Residue replacements in a nanobody against a DUF4102 domain-containing protein

The target is a DUF4102 domain-containing protein from Gammaproteobacteria: MSGTYTLKADPLKHRDEDTGYRIGWKYKYKFERGALDGEMTYGEARKKAAELQAKEPEKVFFPEIIRE

The starting nanobody, numbered sequentially along its chain, is: EVQLVESGGGLVQPGGSLRLSCAASGFIFDIYSMSWVRQAPGKGLEWIGRITFSGTTDYNPSLKSLVTISRDNSKNTLYLQMNSLRAEDTATYYCARNTGSVISSRDSLHGLDYWGQGTTVTVSS

The predicted pose of the binder on its target:
Amino acid sequence: MSGTYTLKADPLKHRDEDTGYRIGWKYKYKFERGALDGEMTYGEARKKAAELQAKEPEKVFFPEIIRE
Amino acid sequence: EVQLVESGGGLVQPGGSLRLSCAASGFIFDIYSMSWVRQAPGKGLEWIGRITFSGTTDYNPSLKSLVTISRDNSKNTLYLQMNSLRAEDTATYYCARNTGSVISSRDSLHGLDYWGQGTTVTVSS
């Protein structure tokens, strides 16, 4: 089996080295959202979001792409 | 749980310099932007500046020549260096954590969720 078509990035998936991300957040049970300052890679944002999630359970943290 | 404790305030002569510290605990300090705010006696709150987690700073234009904000993420500590102090710089100085809330993006003071108790600086002969 020599199928290698998976060498290309899946356009619906983010790679850990992709740049231009920040950590977004929203409250679980009230209408308020935001983002933490700074730009990082997707991988950095993903790992930090998980760490934040454990410390601040009233919010949901997630990587988000920075828009102009 | 989240605690911010300012220190380093006191009496200083006009023209003097002072460095304030803010010790942070109970949260992941190195991923949050932080701000300094002051309140002169009988006056409203005045935003001084902000520093991002990576060290990029943004200052109130009227104070930019007087202040420098820095941080040491290994010590969970925020700093405010003030130089060439004047009598009008007499105030209580607060550190505060930035939330990044989109509701408060236009107002530097509304995006601050946890505040220290403040440290008082008096500039007098």
């Amino acid at each position: 089996m020599s199928g290698t078509y998976t060498l290309k990035a899946d356009p619906l998936k983010h790679r850990d080295e992709d740049t231009g991300y920040r950590i977004g957040w929203k409250y679980k049970y009230k209408f308020e959202r935001g983002a933490l300052d700074g730009e990082m890679t997707y991988g950095e944002a993903r790992k930090k979001a998980a760490e934040l999630q454990a410390k601040e359970p009233e919010k949901v943290f997630f990587p988000e792409i920075i828009r102009e | 749980e989240v605690q911010l404790v300012e220190s380093g305030g006191g009496l200083v002569q006009p023209g003097g310099s002072l460095r304030l510290s803010c010790a942070a605990s109970g949260f992941i300090f190195d991923i949050y932007s932080m701000s300094w705010v002051r309140q002169a006696p009988g006056k409203g709150l005045e935003w001084i500046g902000r520093i991002t987690f990576s060290g990029t700073t943004d200052y109130n234009p009227s104070l930019k020549s007087l202040v420098t904000i820095s941080r040491d993420n290994s010590k969970n500590t925020l700093y405010l260096q003030m130089n060439s102090l004047r009598a009008e710089d007499t105030a209580t100085y607060y550190c505060a954590r930035n939330t990044g809330s989109v509701i408060s993006s236009r107002d530097s003071l509304h995006g601050l969720d946890y505040w220290g108790q403040g440290t008082t600086v008096t500039v007098s002969s």

All structures and binding effects described here are predicted by computation; none is measured.

When Arg50Ser is introduced into the starting nanobody, predicted binding is weakened. Arg50, in CDR2, forms a salt bridge with target Asp37, and the serine design has no reliable bound model. A short, neutral side chain probably cannot replace that charge pairing. The starting sequence remains the working design.

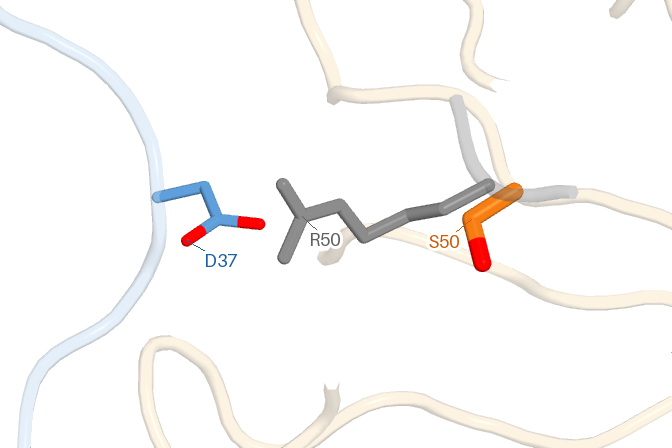
Arg50Ser beside target Asp37, with the old side chain gray, the new one orange and the target blue. Dashes in these pictures mark polar contacts in a single prediction; the text counts only contacts that most of the models share.

Swapping in Gly100Phe is expected to leave the nanobody a weaker binder. Gly100, in CDR3, makes a backbone hydrogen bond with target Ala35, and the new design cannot be placed with confidence. With the main chains this close, there may be no room for a ring. Glycine stays.

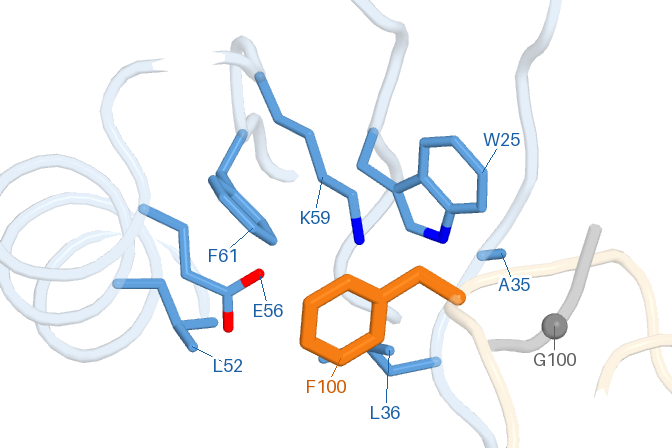
Gly100Phe overlaid on the earlier pose, near target Trp25, Ala35, Leu36 and Phe61.

A design combining Arg50Ser and Phe53Tyr is predicted to come out behind the working design and is dropped. It removes the salt bridge to target Asp37 and adds a hydroxyl to a ring that rests on target Gly38 and Met40. Its binding geometry is uncertain. Since Arg50Ser is unfavorable alone, little can be inferred about the tyrosine.

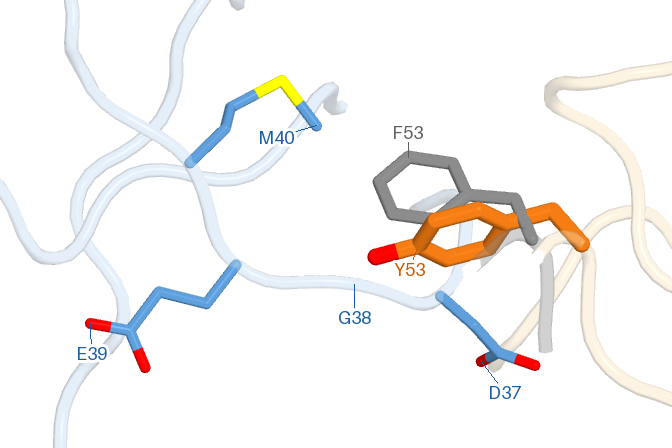
Phe53Tyr beside target Asp37, Gly38, Glu39 and Met40.

The Gly100Leu and Ser101Tyr design is computed to bind less strongly than the working design and is set aside. Beforehand, Gly100 pairs with the backbone of target Ala35, while Ser101 lies against target Trp25 and hydrogen-bonds to target Glu32. No dependable complex emerges afterwards. Crowding at binder position 100 would fit the phenylalanine result, although the two replacements are not separated.

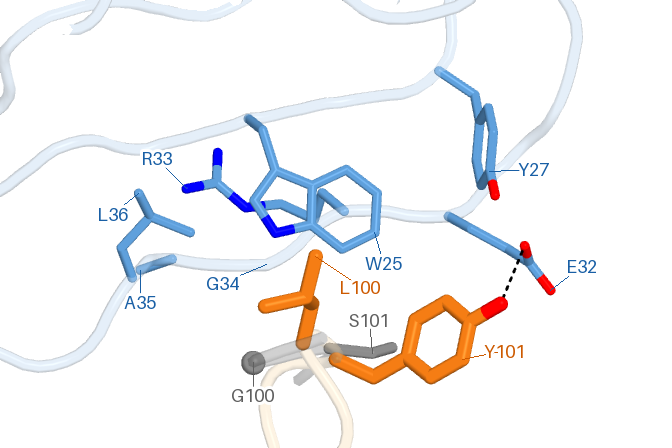
Gly100Leu and Ser101Tyr near target Trp25, Glu32 and Ala35.

When Ser33Trp is introduced, modelled binding is weakened, so serine is retained. Ser33, in CDR1, sits against target Asp37 and hydrogen-bonds to it. The tryptophan design has no well-defined placement, plausibly because a bulky indole cannot fit where a small hydroxyl meets the carboxylate.

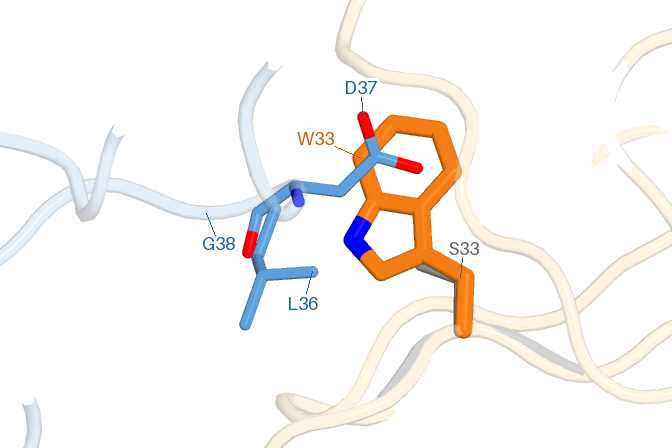
Ser33Trp overlaid on the earlier pose, beside target Leu36, Asp37 and Gly38.

Swapping in Thr52Asn is predicted to make the nanobody a much stronger binder. Both side chains at this CDR2 position pack against target Asp37. Nearby, binder Phe53 gains contact with target Glu39, while binder Ser33 loses its hydrogen bond to Asp37. The loop may settle differently, but these contacts do not explain so large a gain. Asn52 enters the working design.

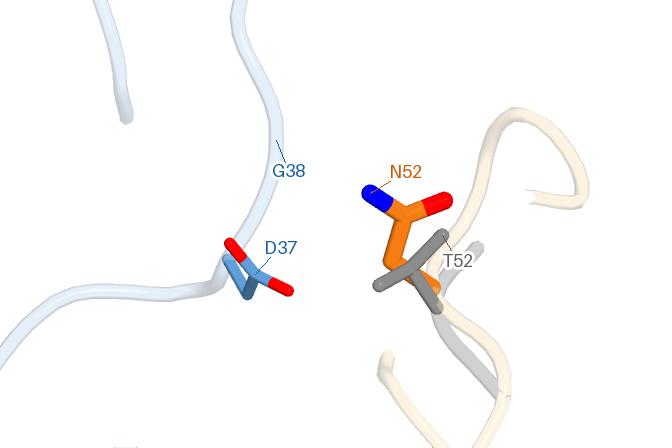
Thr52Asn beside target Asp37 and Gly38.

With Asn52Phe, Phe53Tyr, Gly100Ser and Ile103Tyr together, the nanobody is expected to fall far behind the working design. Before the change, Asn52 and Phe53 cover the target stretch from Asp37 to Met40, Gly100 bonds to target Ala35, and Ile103 grazes target Glu32. The new contacts cannot be assigned reliably. Bulk beside Asp37 or the loss of glycine could be responsible, and none of the replacements is kept.

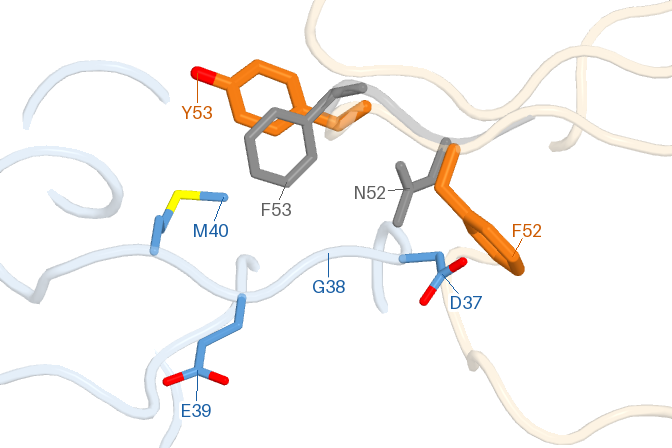
Asn52Phe and Phe53Tyr overlaid on the earlier pose, along target Asp37 to Met40.

The Ser101Ile and Val102Tyr design is predicted to bind less strongly than the working design. Ile101 gives up serine's contacts with target Trp25 and Glu32 and finds no stable partner. Tyr102 hydrogen-bonds to target Arg22 and Glu64 and lies along target Arg33 to Ala35, but lacks valine's backbone bond with Arg33. The new side-chain contacts apparently do not repay these losses, and the pair is discarded.

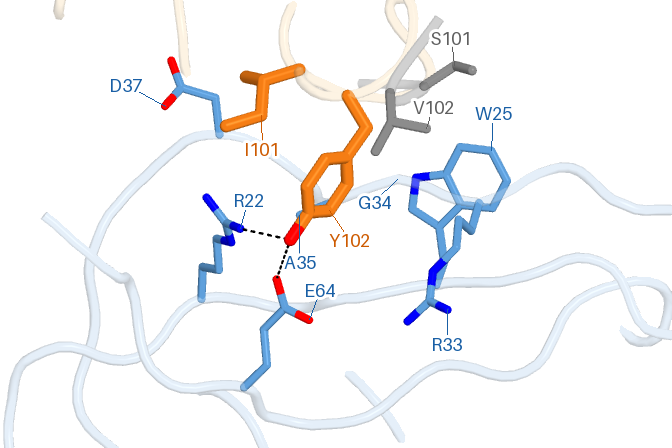
Ser101Ile and Val102Tyr near target Arg22, Trp25, Arg33 and Glu64.

When Asn52Thr, Phe53Asn, Ser101Thr and Val102Ile are introduced, computed binding is greatly weakened. The outgoing CDR2 residues contact target Asp37 to Met40, and the outgoing CDR3 residues engage target Trp25, Glu32 and Arg33. No trustworthy arrangement is found for their successors. Undoing the favorable Thr52Asn may contribute, but its share is unknown. The working design is unchanged.

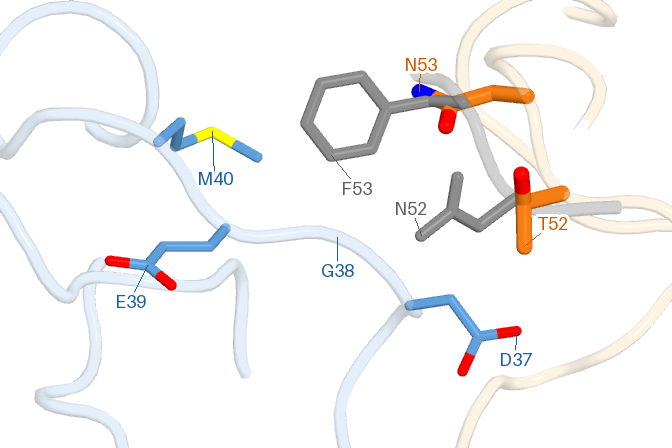
Asn52Thr and Phe53Asn beside target Asp37, Gly38, Glu39 and Met40.

Swapping in Ile31Val, Asn52Thr, Phe53Asn and Thr99Leu is expected to give a stronger binder. In CDR1, Val31 touches the target's helical residues Lys48 and Leu52, where isoleucine touched target Ile23, Leu36 and Leu52. Thr52 stays against target Asp37, while Asn53 only brushes part of the surface that phenylalanine covered. In CDR3, Leu99 keeps the backbone hydrogen bond to target Trp25 and adds packing against that residue and target Lys59.

Elsewhere, binder Ser33 regains its bond to Asp37, and binder Val102 meets Trp25. Binder Ser101 leaves target Trp25 and Glu32 and takes over from Gly100 in pairing with the backbone of target Ala35. Better nonpolar cover of Trp25 may underlie the gain, though no replacement is isolated. All four are carried forward.

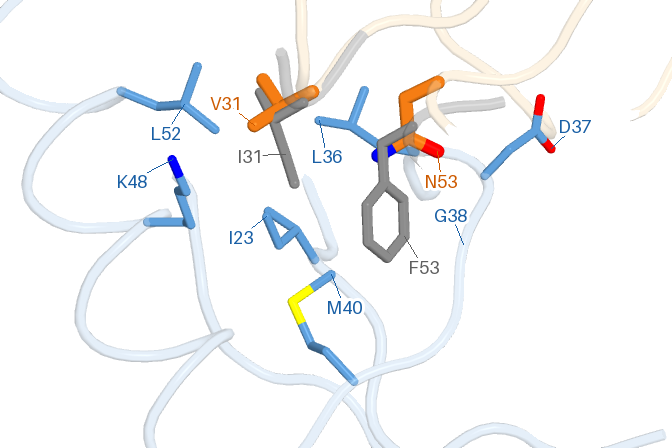
Ile31Val and Phe53Asn near target Leu36, Asp37, Met40, Lys48 and Leu52.

A design adding Ser101Tyr and Ile103Tyr is predicted to come out ahead of the working design. The two positions keep their backbone bonds, with target Ala35 and Arg33 respectively. Tyr101 now also packs against target Arg22 and Ala35. Tyr103 extends isoleucine's contact with Arg33 to target Gly34 and hydrogen-bonds to target Arg22 and Glu64, while binder Ser104 gains a bond to target Glu32.

Tyrosine seems suited here because its ring can lie along the target strand while its hydroxyl reaches charged groups, without disturbing backbone pairing. Each replacement appeared earlier in an unfavorable design that also lacked Gly100, suggesting that context matters. Both join the working design.

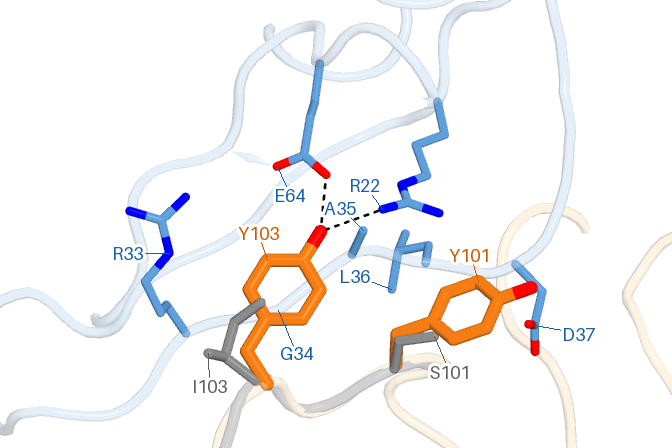
Ser101Tyr and Ile103Tyr near target Arg22, Arg33, Ala35 and Glu64.

The Ile28Leu, Val102Ile, Tyr103Glu and His110Lys design is computed to bind about as strongly as the working design. Leu28 preserves packing against target Glu51, Leu52 and Lys55, as Ile102 does against target Trp25 and Glu32. Glu103 keeps its backbone bond but trades the hydrogen bonds to target Arg22 and Glu64 for a salt bridge with target Arg33. Lys110 scarcely reaches Glu32, to which histidine was hydrogen-bonded. The new charge pair may offset the losses, and the working design stands.

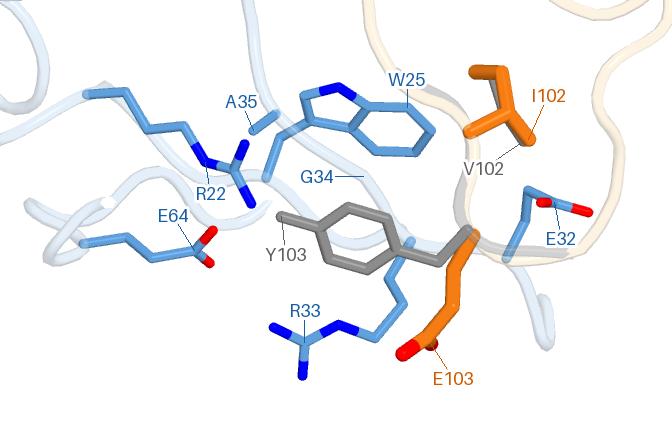
Val102Ile and Tyr103Glu near target Arg22, Trp25, Glu32, Arg33 and Glu64.

When Leu99Gln, Tyr101Thr, Tyr103Ile and His110Lys are introduced, predicted binding is weakened. Gln99 holds on to target Trp25 and adds a hydrogen bond to target Lys59. Thr101 and Ile103 retain their backbone bonds, but the tyrosines' contacts with target Arg22 and Glu64 disappear, as do the bonds from binder positions 104 and 110 to target Glu32. Backbone pairing thus appears to benefit from side-chain support. The design is not adopted.

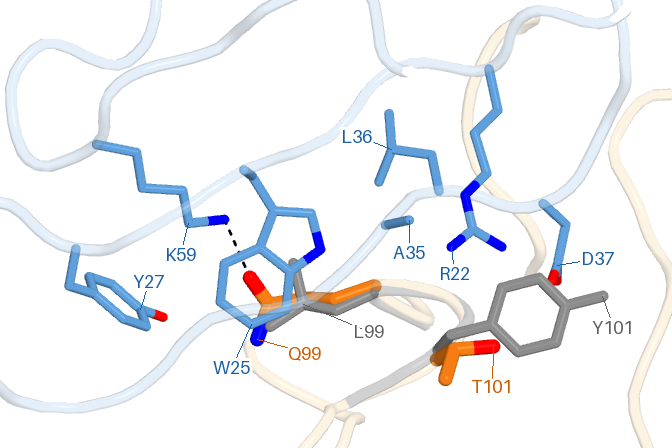
Leu99Gln and Tyr101Thr near target Arg22, Trp25, Ala35 and Lys59.

Swapping in Val102Trp and Asp113Tyr is expected to leave a much weaker binder. Val102 fits against target Trp25 and Glu32, and Asp113 forms a salt bridge with target Lys59. With aromatic rings at both CDR3 positions, no convincing complex is obtained. Crowding, the lost charge pair or both could account for this, and neither replacement is kept.

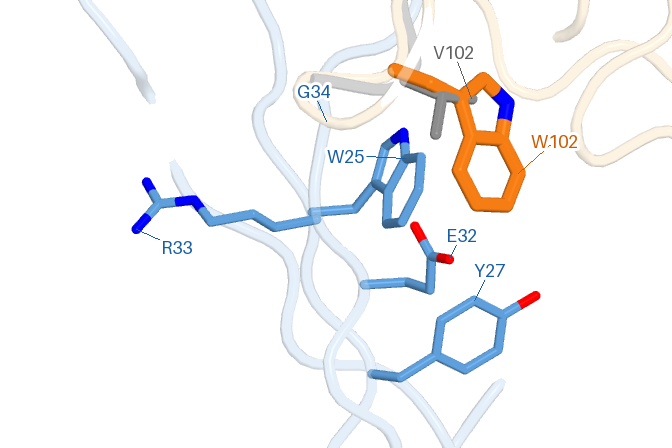
Val102Trp near target Trp25, Tyr27, Glu32 and Arg33.

With Val31Trp, Ser33Arg, Leu99Ala and His110Phe, the nanobody is predicted to come out far behind the working design. Trp31 reaches target Ile23, Leu36 and Met40 but leaves target Leu52. Ala99 still contacts target Trp25, whereas Phe110 loses the bond to target Glu32. Arg33 of the binder replaces serine's hydrogen bond to target Asp37 with a salt bridge, while binder Arg50 and Thr52 lose their contacts with that residue. The incoming arginine may therefore displace existing partners instead of adding to them. The set is rejected.

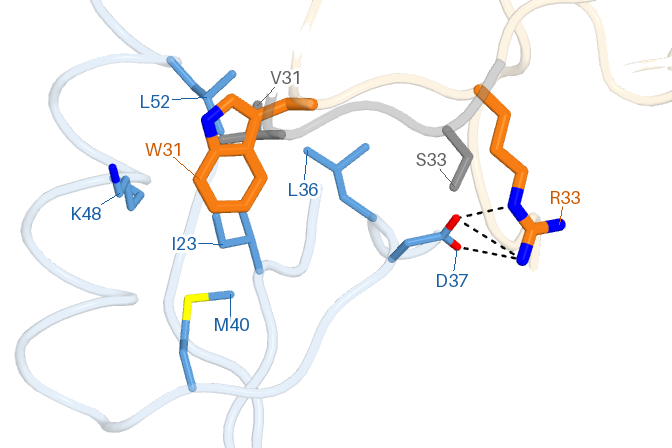
Val31Trp and Ser33Arg near target Ile23, Leu36, Asp37, Met40 and Lys48.

The Leu99Ile and Tyr103Leu design is modelled as binding far less strongly than the working design and is dropped. Ile99 makes the same kinds of contact with target Trp25 as leucine. Leu103 remains paired with target Arg33 but has no hydroxyl for target Arg22 and Glu64. Binder Thr52, Tyr101 and Ser104 also lose interactions with target Asp37, Ala35 and Glu32, respectively. Lost polar bonding at position 103 is a plausible cause, although isoleucine's branching near the backbone may also matter.

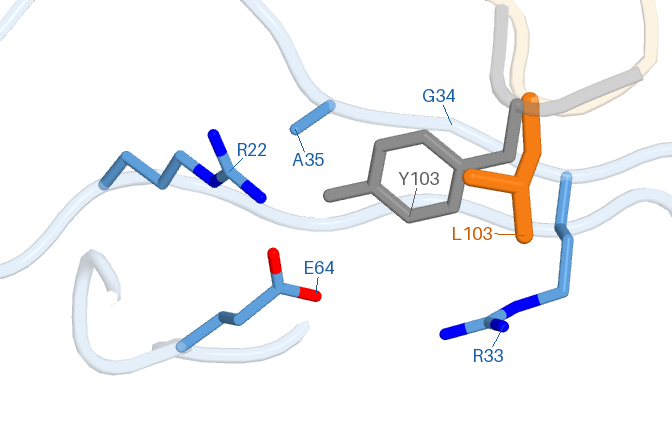
Tyr103Leu near target Arg22, Arg33, Gly34 and Glu64.

When Arg97Tyr and Gly100Asp are introduced, computed binding is greatly weakened. Arg97 forms a salt bridge with target Glu56 despite lying near the like-charged target Lys59, and Gly100 lightly touches target Ala35, Leu36 and Asp37. The new design's position on the target is unresolved. Tyrosine cannot supply the salt bridge, and aspartate may be both cramped and repelled by Asp37. Neither is retained.

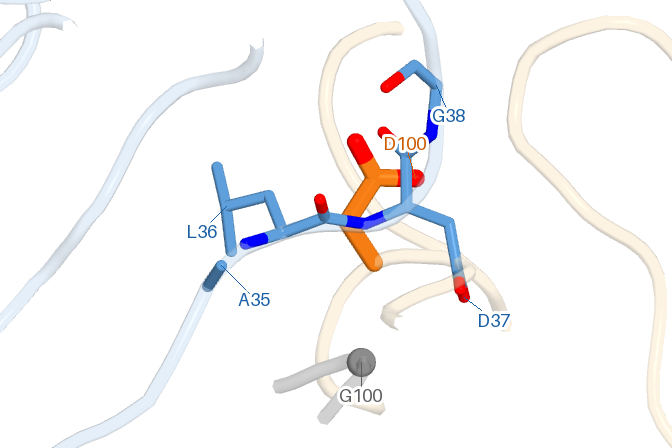
Gly100Asp overlaid on the earlier pose, beside target Ala35, Leu36, Asp37 and Gly38.

The best design overall carries Ile31Val, Phe53Asn, Thr99Leu, Ser101Tyr and Ile103Tyr, with position 52 back at threonine. Its interface is modelled with confidence, and it is predicted to bind far better than the starting nanobody.

Its sequence is: EVQLVESGGGLVQPGGSLRLSCAASGFIFDVYSMSWVRQAPGKGLEWIGRITNSGTTDYNPSLKSLVTISRDNSKNTLYLQMNSLRAEDTATYYCARNLGYVYSSRDSLHGLDYWGQGTTVTVSS

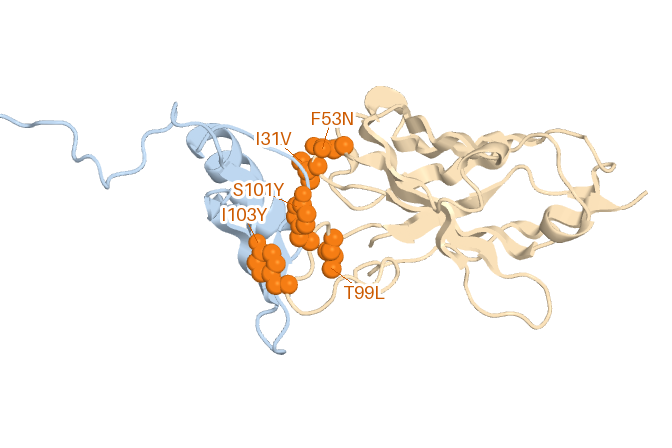
The final complex, with the target pale blue, the binder pale orange and side chains that differ from the start as orange spheres.

The predictions favor a binder whose CDR3 backbone pairs with target Ala35 and Arg33 through positions 101 and 103. Tyrosines at both positions extend this contact to target Arg22 and Glu64. Glutamate at 103 appears tolerable, whereas designs that exchange this tyrosine for an aliphatic residue fare worse. Moderately sized nonpolar side chains, such as Leu99 and Val102, suit target Trp25, and the polar Ser104 and His110 suit target Glu32.

Around target Asp37, the favored binder residues are a positive Arg50, a small Ser33 and a compact polar threonine or asparagine at 52. Binder Arg97 and Asp113 complement the charges of target Glu56 and Lys59. Aliphatic residues at binder positions 28 and 31 cover the target helix around Leu52, helped by binder Tyr32, which also hydrogen-bonds to Glu56. The predictions argue most directly against removing Arg50 or placing bulky rings at binder positions 33 and 100, and every design that replaces Gly100 falls behind. Evidence from combined replacements also discourages large aromatics at 102 and the loss of the charges at 97 and 113.